# A nanobody against a DUF2442 domain-containing protein

This site on a DUF2442 domain-containing protein from Eubacteriales mixes aspartates, hydrophobic side chains and strand backbone. A binder has to cover the greasy parts without stranding charges or hydrogen-bonding groups away from water.

Target sequence: MYIIDDVAYAEDSRPALRVCGVRPLPNHRLWVRFNDGNAKEVDFTPILNDPAFIPLQDEKVFSRAYLDFNTVVWDDGKIDISPDWLYKNGVTVDSVMPA

Starting nanobody: QVQLVESGGSLVQPGGSLRLSCAASGRTDSIYAMGWFRQAPGKEREFVAAIRRNRVRPNYADSAKGRFTLSRDNTKNTVYLQMNSLKPDDTAVYYCAASVLGGIITDPGSYSYWGQGTQVTVSS

Backbone model:
């Protein structure tokens, strides 16, 4: 059994993705660890011009990423991003958090 | 691809109630947030209420707090907007919206999919 969107599913589904680690990196990238043990580096450049993410163009805003409700957030929780998007668009990396 | 279908819009008297429904179909597993916006004639589309996948508590616009309640039935991929104590200023087309990426939950730019809208008219 697994849960997506707080709904239990019996088959052909995976557990809801939760972010359990985040570290901002230079050049609008994040290192992210998920509840399945995988870590990804995610490049935000492709979405920085989307209206919802324009504030993240400022590196000072971007670098203050943190976790709230197992989700990456910025700007006092006003901006967030889907864990599924991070997972699908990230490149798998070593699961040890960068220095 | 996600399709959103609203229903429940109607003409009601001031002080009345309505319940709007929005059913999602297609790639519903990709939906991160669902909610409602409204647009009155001559005004910009404005946020009403939305809920994120990983959250229990919805976000509400100030104009909706205390009068409107957003709920979700994940077994049906449906969100509901219960609107009580309706006022003439609530007259608008109400749009269901779904976000895949996230972003700013109150910003229409954060939503990738939109319904056709359902008319709510509050008039004596």
């Amino acid at each position: 059994m697994y849960i997506i969107d707080d709904v239990a599913y019996a088959e052909d589904s995976r557990p809801a993705l939760r972010v359990c680690g985040v570290r901002p990196l230079p050049n609008h990238r994040l290192w992210v660890r998920f509840n399945d043990g995988n870590a990804k580096e995610v490049d935000f450049t492709p979405i920085l011009n989307d209206p919802a993410f324009i504030p993240l163009q400022d590196e000072k805003v971007f670098s203050r990423a943190y976790l709230d409700f197992n989700t990456v957030v910025w700007d006092d929780g006003k901006i967030d991003i889907s864990p599924d998007w991070l997972y699908k668009n990230g490149v798998t990396v070593d699961s040890v958090m960068p220095a | 691809q996600v399709q959103l279908v609203e229903s429940g819009g109607s003409l009601v008297q001031p002080g009345g109630s309505l319940r709007l429904s929005c059913a999602a179909s297609g790639r519903t597993d990709s939906i991160y947030a669902m909610g409602w916006f409204r647009q009155a004639p001559g005004k910009e589309r404005e946020f009403v209420a939305a809920i994120r996948r990983n959250r229990v508590r919805p976000n509400y616009a100030d104009s909706a707090k205390g009068r409107f309640t957003l709920s979700r039935d994940n077994t049906k991929n449906t969100v509901y907007l219960q609107m009580n104590s309706l006022k003439p200023d609530d007259t608008a087309v109400y749009y269901c919206a779904a976000s895949v990426l996230g972003g700013i939950i109150t910003d229409p730019g954060s939503y990738s999919y939109w319904g056709q809208g359902t008319q709510v008219t509050v008039s004596s």

All structures and outcomes here are computed, not measured, with each change judged by a model's assessment of the interface it predicts. Numbering is sequential along each chain rather than by an antibody scheme.

The nanobody's CDR3 initially pairs its backbone with target D80 and S82, while its CDR2 arginines reach target F69, D80 and D84. Each design is compared with the baseline, the best design so far, and its changes carry forward only where stated.

## R53→N + G103→E

With R53→N + G103→E, predicted binding is much weaker. In the baseline, binder R53 forms a salt bridge with target D84, and G103 hydrogen-bonds through its backbone to target D80. The variant has no reliable pose, plausibly because it removes a helpful charge and brings an acid near D80.

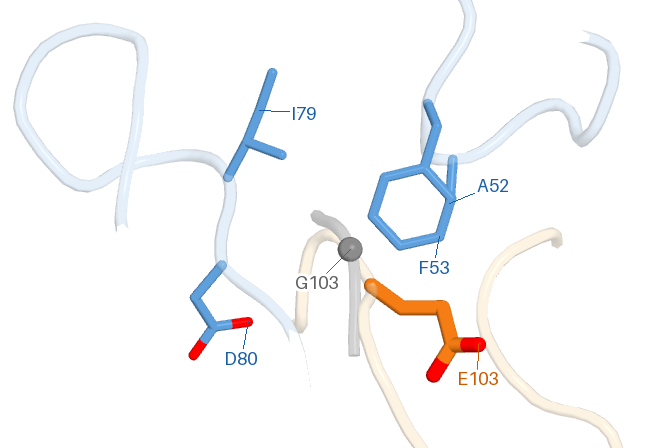
G103→E laid onto the earlier pose near target A52, F53, I79 and D80, with old side chains gray, new ones orange and target residues blue. The close-ups each come from a single predicted structure, whose polar contacts are dashed; a bond that most other predictions lack is treated as absent in the text.

## G103→P + I104→P

The CDR3 pair G103→P + I104→P comes out far behind in the prediction, with no dependable placement. Proline lacks the backbone NH that glycine can offer target D80, and the second change removes the isoleucine resting on target I79.

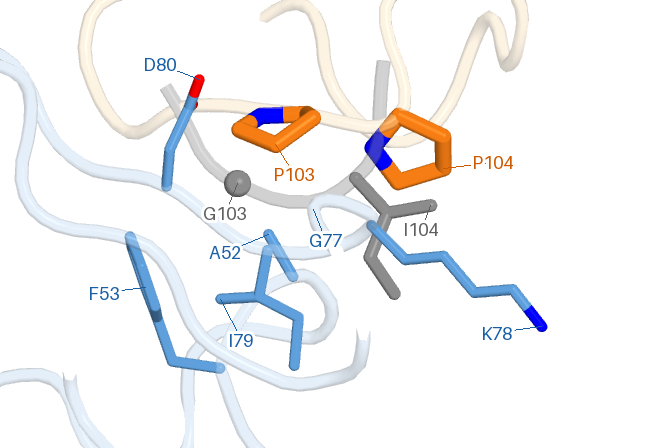
G103→P + I104→P with target A52, F53 and G77 through D80.

## R53→V + G103→S

R53→V + G103→S is predicted to bind worse. Binder S103 keeps the bonds to target D80, touches target A52 and F53, and hydrogen-bonds to the A52 backbone. Binder V53 gives up the D84 salt bridge and finds no steady partner. Either change could carry the cost.

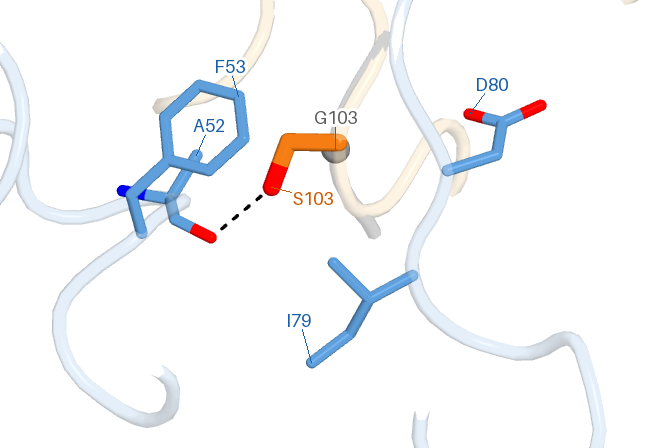
G103→S with target A52, F53, I79 and D80.

## R52→Y

R52→Y in CDR2 is strongly disfavored by the calculation. The arginine lies against target D80 and pairs with its charge, whereas the tyrosine design has no convincing pose. A neutral, rigid ring seems a poor substitute beside this carboxylate.

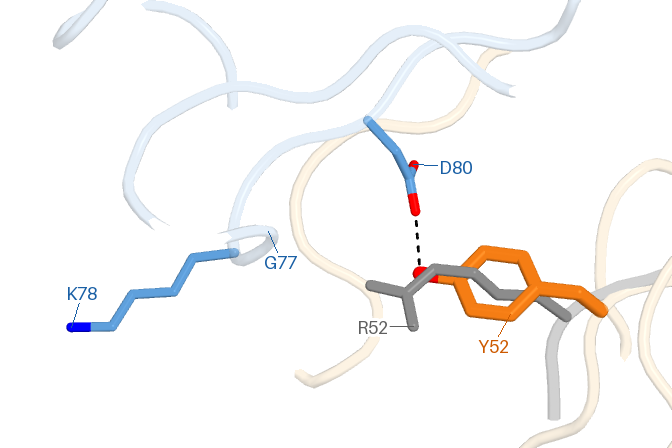
R52→Y with target G77, K78 and D80.

## V100→L + G103→L

After V100→L + G103→L, the modelled interaction gets much weaker and the pose becomes uncertain. Binder V100 only grazes target S82, while G103 sits against target D80, making crowding at 103 the likelier explanation.

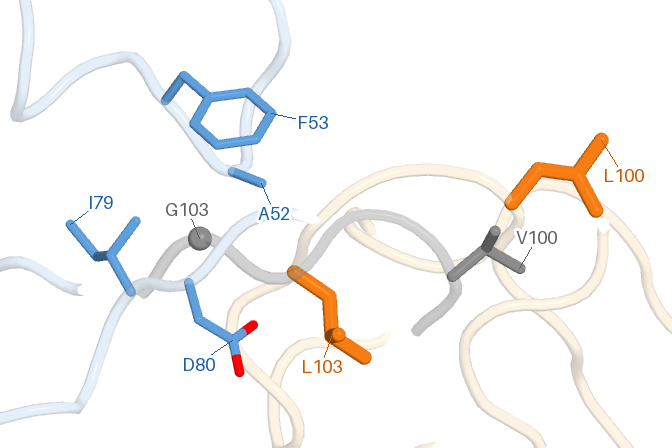
V100→L + G103→L with target A52, F53, I79 and D80.

## R55→P + G103→A

R55→P + G103→A is predicted to bind far worse, and the model cannot place it reliably. Proline removes the arginine lying on target F69 and restricts CDR2, while alanine adds a methyl where CDR3 meets target D80. Their effects cannot be separated.

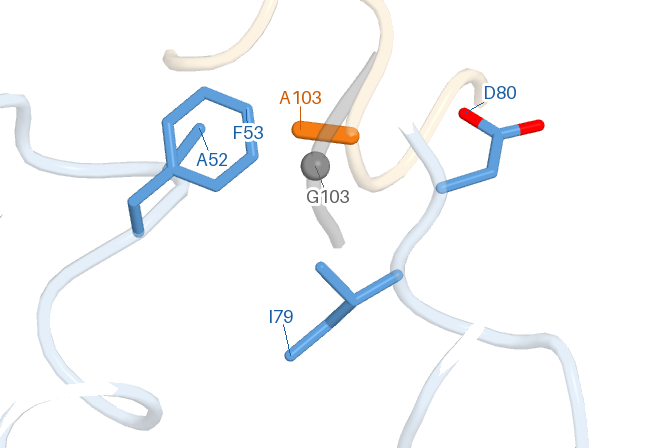
G103→A with target A52, F53, I79 and D80.

## Y32→H

Y32→H in CDR1 comes out ahead in the prediction and becomes the baseline. Histidine keeps tyrosine's hydrogen bond to target D80 and its packing on D80 and S82, but leaves I81 and P83. Binder R52 gains hydrogen bonds to the backbone of target G77 and K78, and R55 gains one to that of D68. Binder R27 no longer sits near the like charge of target K88, and G103 drops one of its bonds to D80. The smaller ring may let neighboring loops settle better.

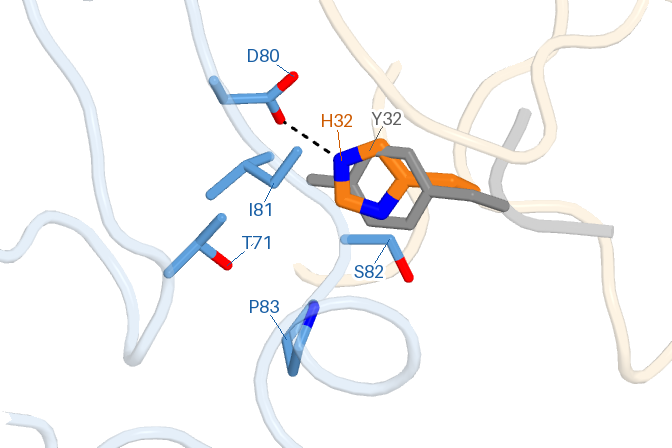
Y32→H with target T71 and D80 through P83.

## R52→T + G103→Y

Predicted binding is far weaker with R52→T + G103→Y, which has no trustworthy pose. Threonine has neither arginine's charge for target D80 nor its reach toward G77 and K78, and tyrosine probably crowds the backbone pairing with D80.

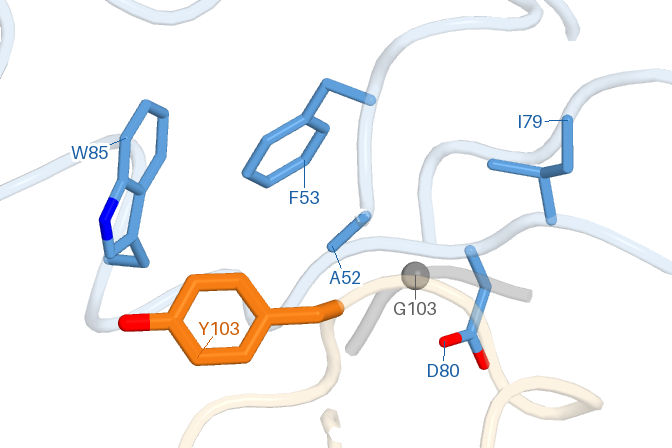
G103→Y with target A52, F53, I79, D80 and W85.

## G102→H + I104→W

The calculation strongly disfavors G102→H + I104→W. Where glycine made only faint contact, H102 presses on target D80, I81 and S82. W104 retains isoleucine's backbone bond with target A52 and packing on target A52, P55 and I79. The pose shifts and gains some contacts, but binder H32 stops packing on D80 and S82, and R55 loses its hydrogen bond to target D68. The added bulk may displace CDR1.

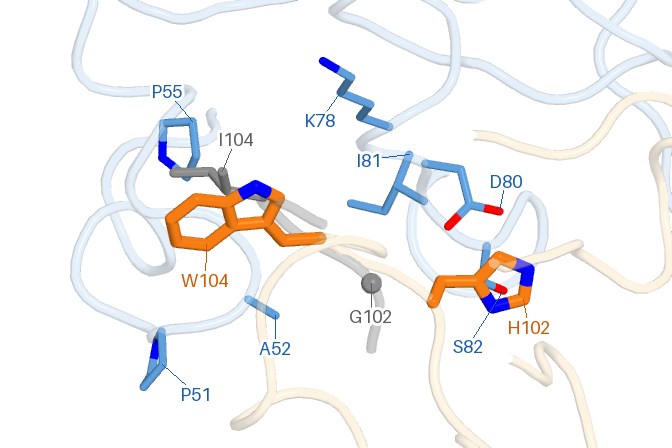
G102→H + I104→W with target P51, A52, P55, K78 and D80 through S82.

## L101→R + G103→A

L101→R + G103→A comes out behind in the prediction. R101 keeps leucine's contacts with target F53, W85 and S82 and adds a salt bridge to target D50. A103 still pairs with D80 and now packs on target A52 and F53. However, binder I104 and I105 lose their backbone bonds with target A52 and K78, which may outweigh the gains.

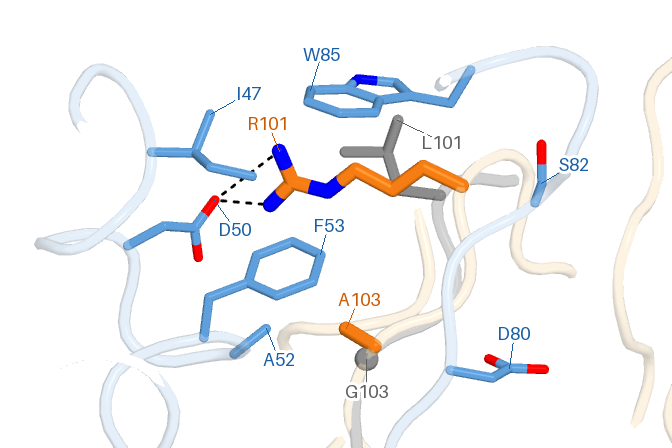
L101→R + G103→A with target I47, D50, A52, F53, D80, S82 and W85.

## R52→L

With R52→L, the modelled interaction gets weaker. Leucine still covers target D80 but loses the salt bridge and the bonds to target G77 and K78. Binder R55 also loses its hydrogen bond to D68, while I105 gains packing on K78 and D80. Nonpolar contact apparently cannot replace the polar network.

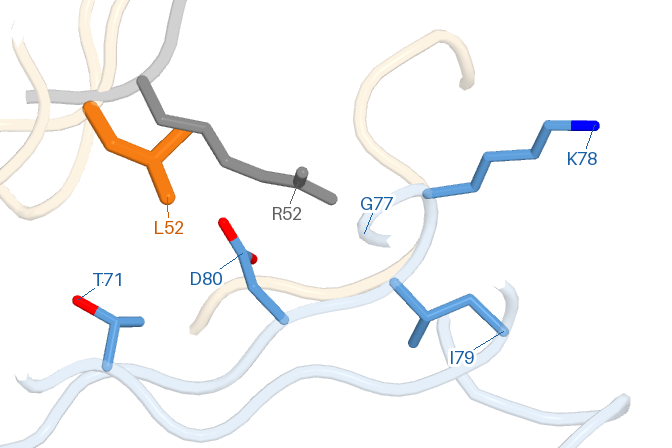
R52→L with target T71 and G77 through D80.

## D29→N + G103→S

D29→N + G103→S falls far behind in the prediction and yields no reliable pose. Binder D29 only brushes target D84, and serine can pair with target D80, as it did alongside R53→V. The contacts do not explain so large a drop.

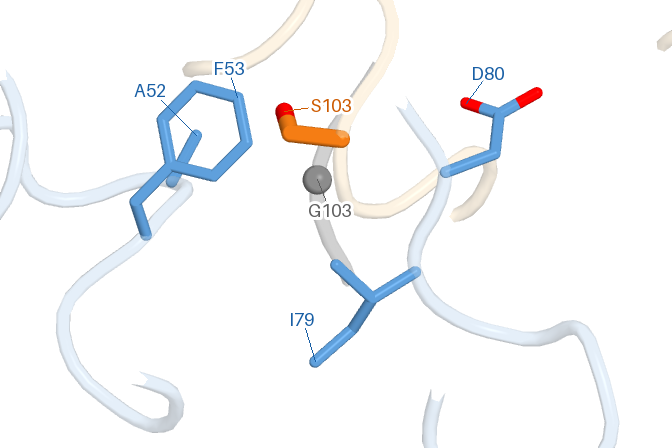
G103→S with target A52, F53, I79 and D80.

## R52→K + I105→V

R52→K + I105→V leaves predicted binding about level, so the baseline stays. Lysine keeps the salt bridge to target D80 but not the bonds to G77 and K78, and V105 loses the backbone pairing with K78. In a shifted pose, binder I104 leaves target A52 and P55, L101 reaches target I47, and G103 regains a bond to D80. Retaining the positive charge may be what makes this tolerable.

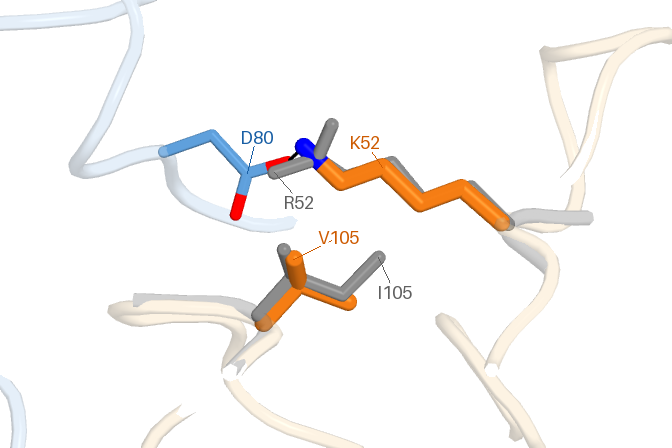
R52→K + I105→V with target D80, the old binder laid onto the new pose.

## R53→M + L101→I

R53→M + L101→I is predicted to bind about as well as the baseline and is not kept. I101 preserves the contacts with target F53, W85 and S82. Methionine loses the D84 salt bridge, and hydrogen bonds to the backbone of target D68, A52 and K78 also disappear. That bridge looks dispensable here, unless isoleucine masks its loss.

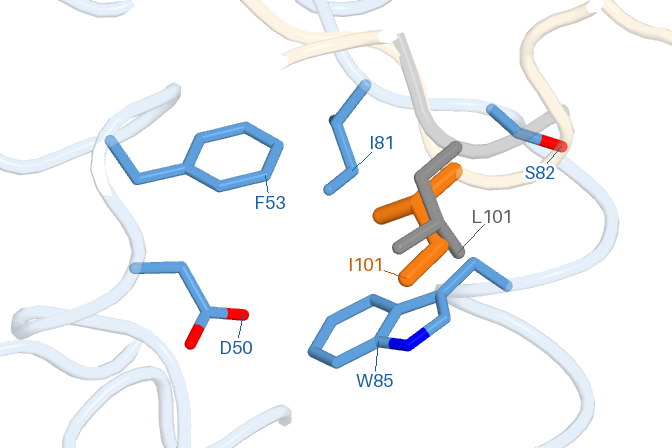
L101→I with target D50, F53, I81, S82 and W85.

## G103→L

G103→L alone makes predicted binding much weaker and leaves no dependable pose. This isolates position 103, suggesting that leucine does not fit where the binder's backbone pairs with target D80.

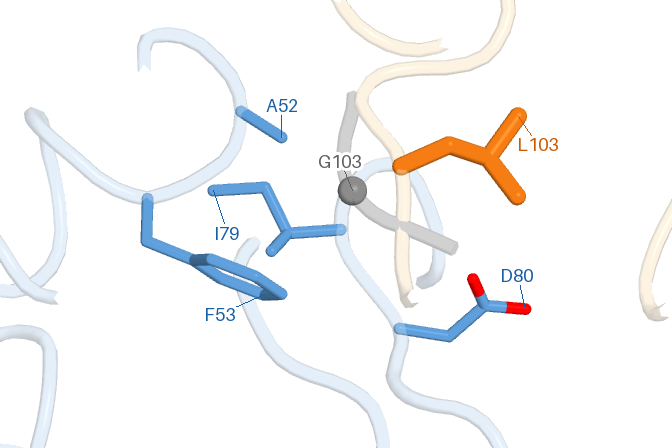
G103→L with target A52, F53, I79 and D80.

## R55→Y + G102→S

The modelled interaction weakens sharply with R55→Y + G102→S, and the placement is uncertain. Baseline R55 packs on target D68 and F69, binding D68 by both a salt bridge and a hydrogen bond to its backbone. Tyrosine loses that charge, while serine may constrain the loop beside target A52, F53 and D80.

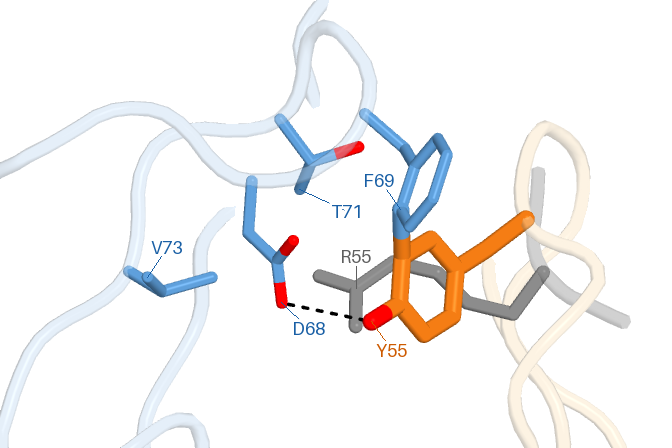
R55→Y with target D68, F69, T71 and V73.

## V100→I + L101→I

V100→I + L101→I is favored by the calculation, and both changes enter the baseline. Position 100 still grazes target S82, while 101 still packs on target F53 and W85 and pairs with the S82 backbone. These unchanged contacts do not explain the gain, though isoleucine's preference for extended backbone might contribute.

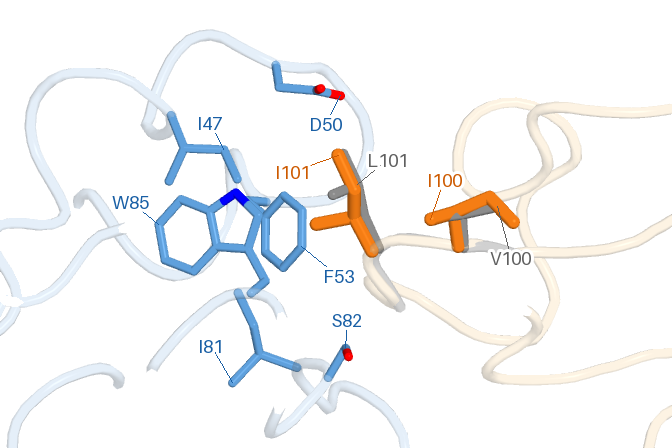
V100→I + L101→I with target I47, D50, F53, I81, S82 and W85.

## R57→T + G109→A

Predicted binding is stronger with R57→T + G109→A, and both carry forward. Neither residue at CDR2 position 57 holds a steady target contact. In CDR3, A109 packs on target P51 and A52, where glycine only skimmed A52. The methyl is a plausible source of the gain, though it is not tested alone.

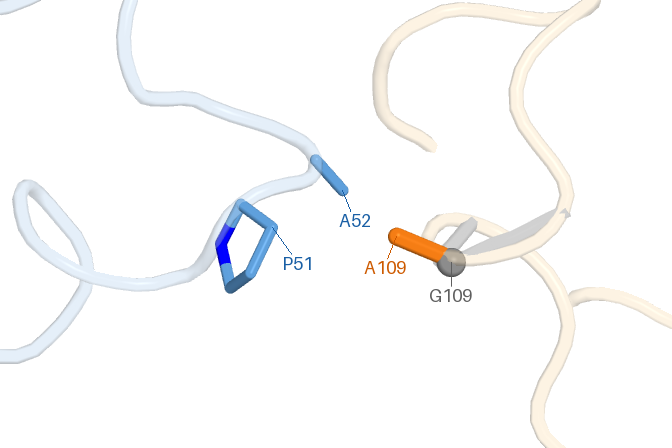
G109→A with target P51 and A52.

## R52→H + A109→G

R52→H + A109→G is predicted to bind much worse. Histidine hydrogen-bonds to target D80 but loses the salt bridge, the packing and the bonds to G77 and K78. Glycine meanwhile gives up the packing on target P51 and A52, so both changes may contribute.

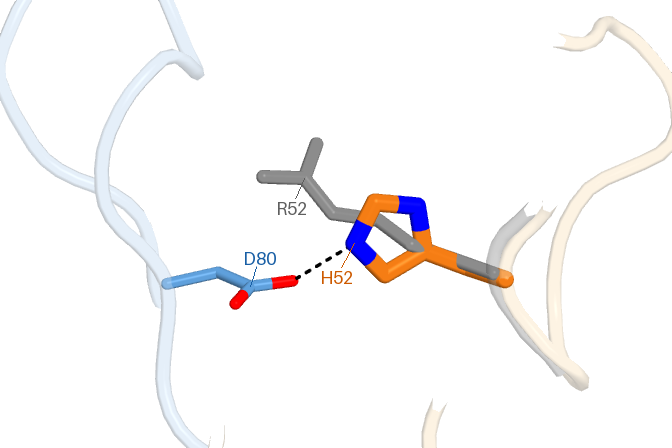
R52→H with target D80, the old binder laid onto the new pose.

## What this target wants from a binder

The best design carries Y32→H + R57→T + V100→I + L101→I + G109→A. It has a confidently modelled interface and is predicted to bind far better than the start.

Final nanobody: QVQLVESGGSLVQPGGSLRLSCAASGRTDSIHAMGWFRQAPGKEREFVAAIRRNRVTPNYADSAKGRFTLSRDNTKNTVYLQMNSLKPDDTAVYYCAASIIGGIITDPASYSYWGQGTQVTVSS

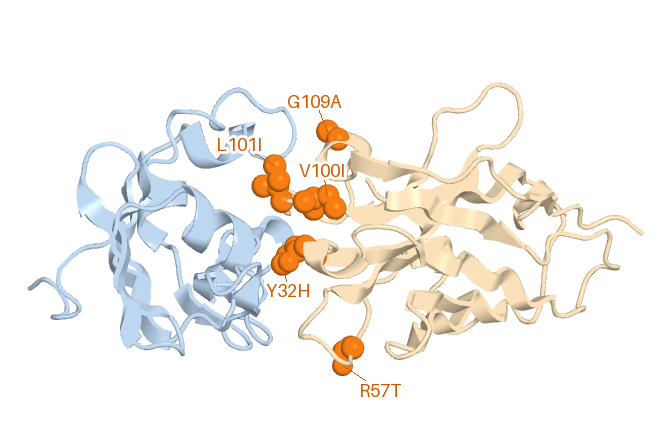
The final complex, with the target pale blue, the binder pale orange and side chains that differ from the start as orange spheres.

The predictions favor a CDR3 whose backbone pairs with the target: binder 101 with S82, 103 with D80, 104 with A52 and 105 with K78. Aliphatic side chains suit this loop, with I101 on target F53 and W85, I104 on target A52, P55 and I79, and A109 on target P51 and A52.

Around target D80, they favor histidine over tyrosine at binder 32 and a long, positive side chain at 52, either arginine or possibly lysine. Binder R55 suits target D68 and F69, although it is never changed alone, and N54 hydrogen-bonds to target T71. The bridge from binder R53 to target D84 appears less important.

The calculation argues against neutral residues at binder 52 and bulk at 103. Every design replacing G102 or G103 comes out behind, though only G103→L is tested alone, so keeping both glycines is the choice the predictions support.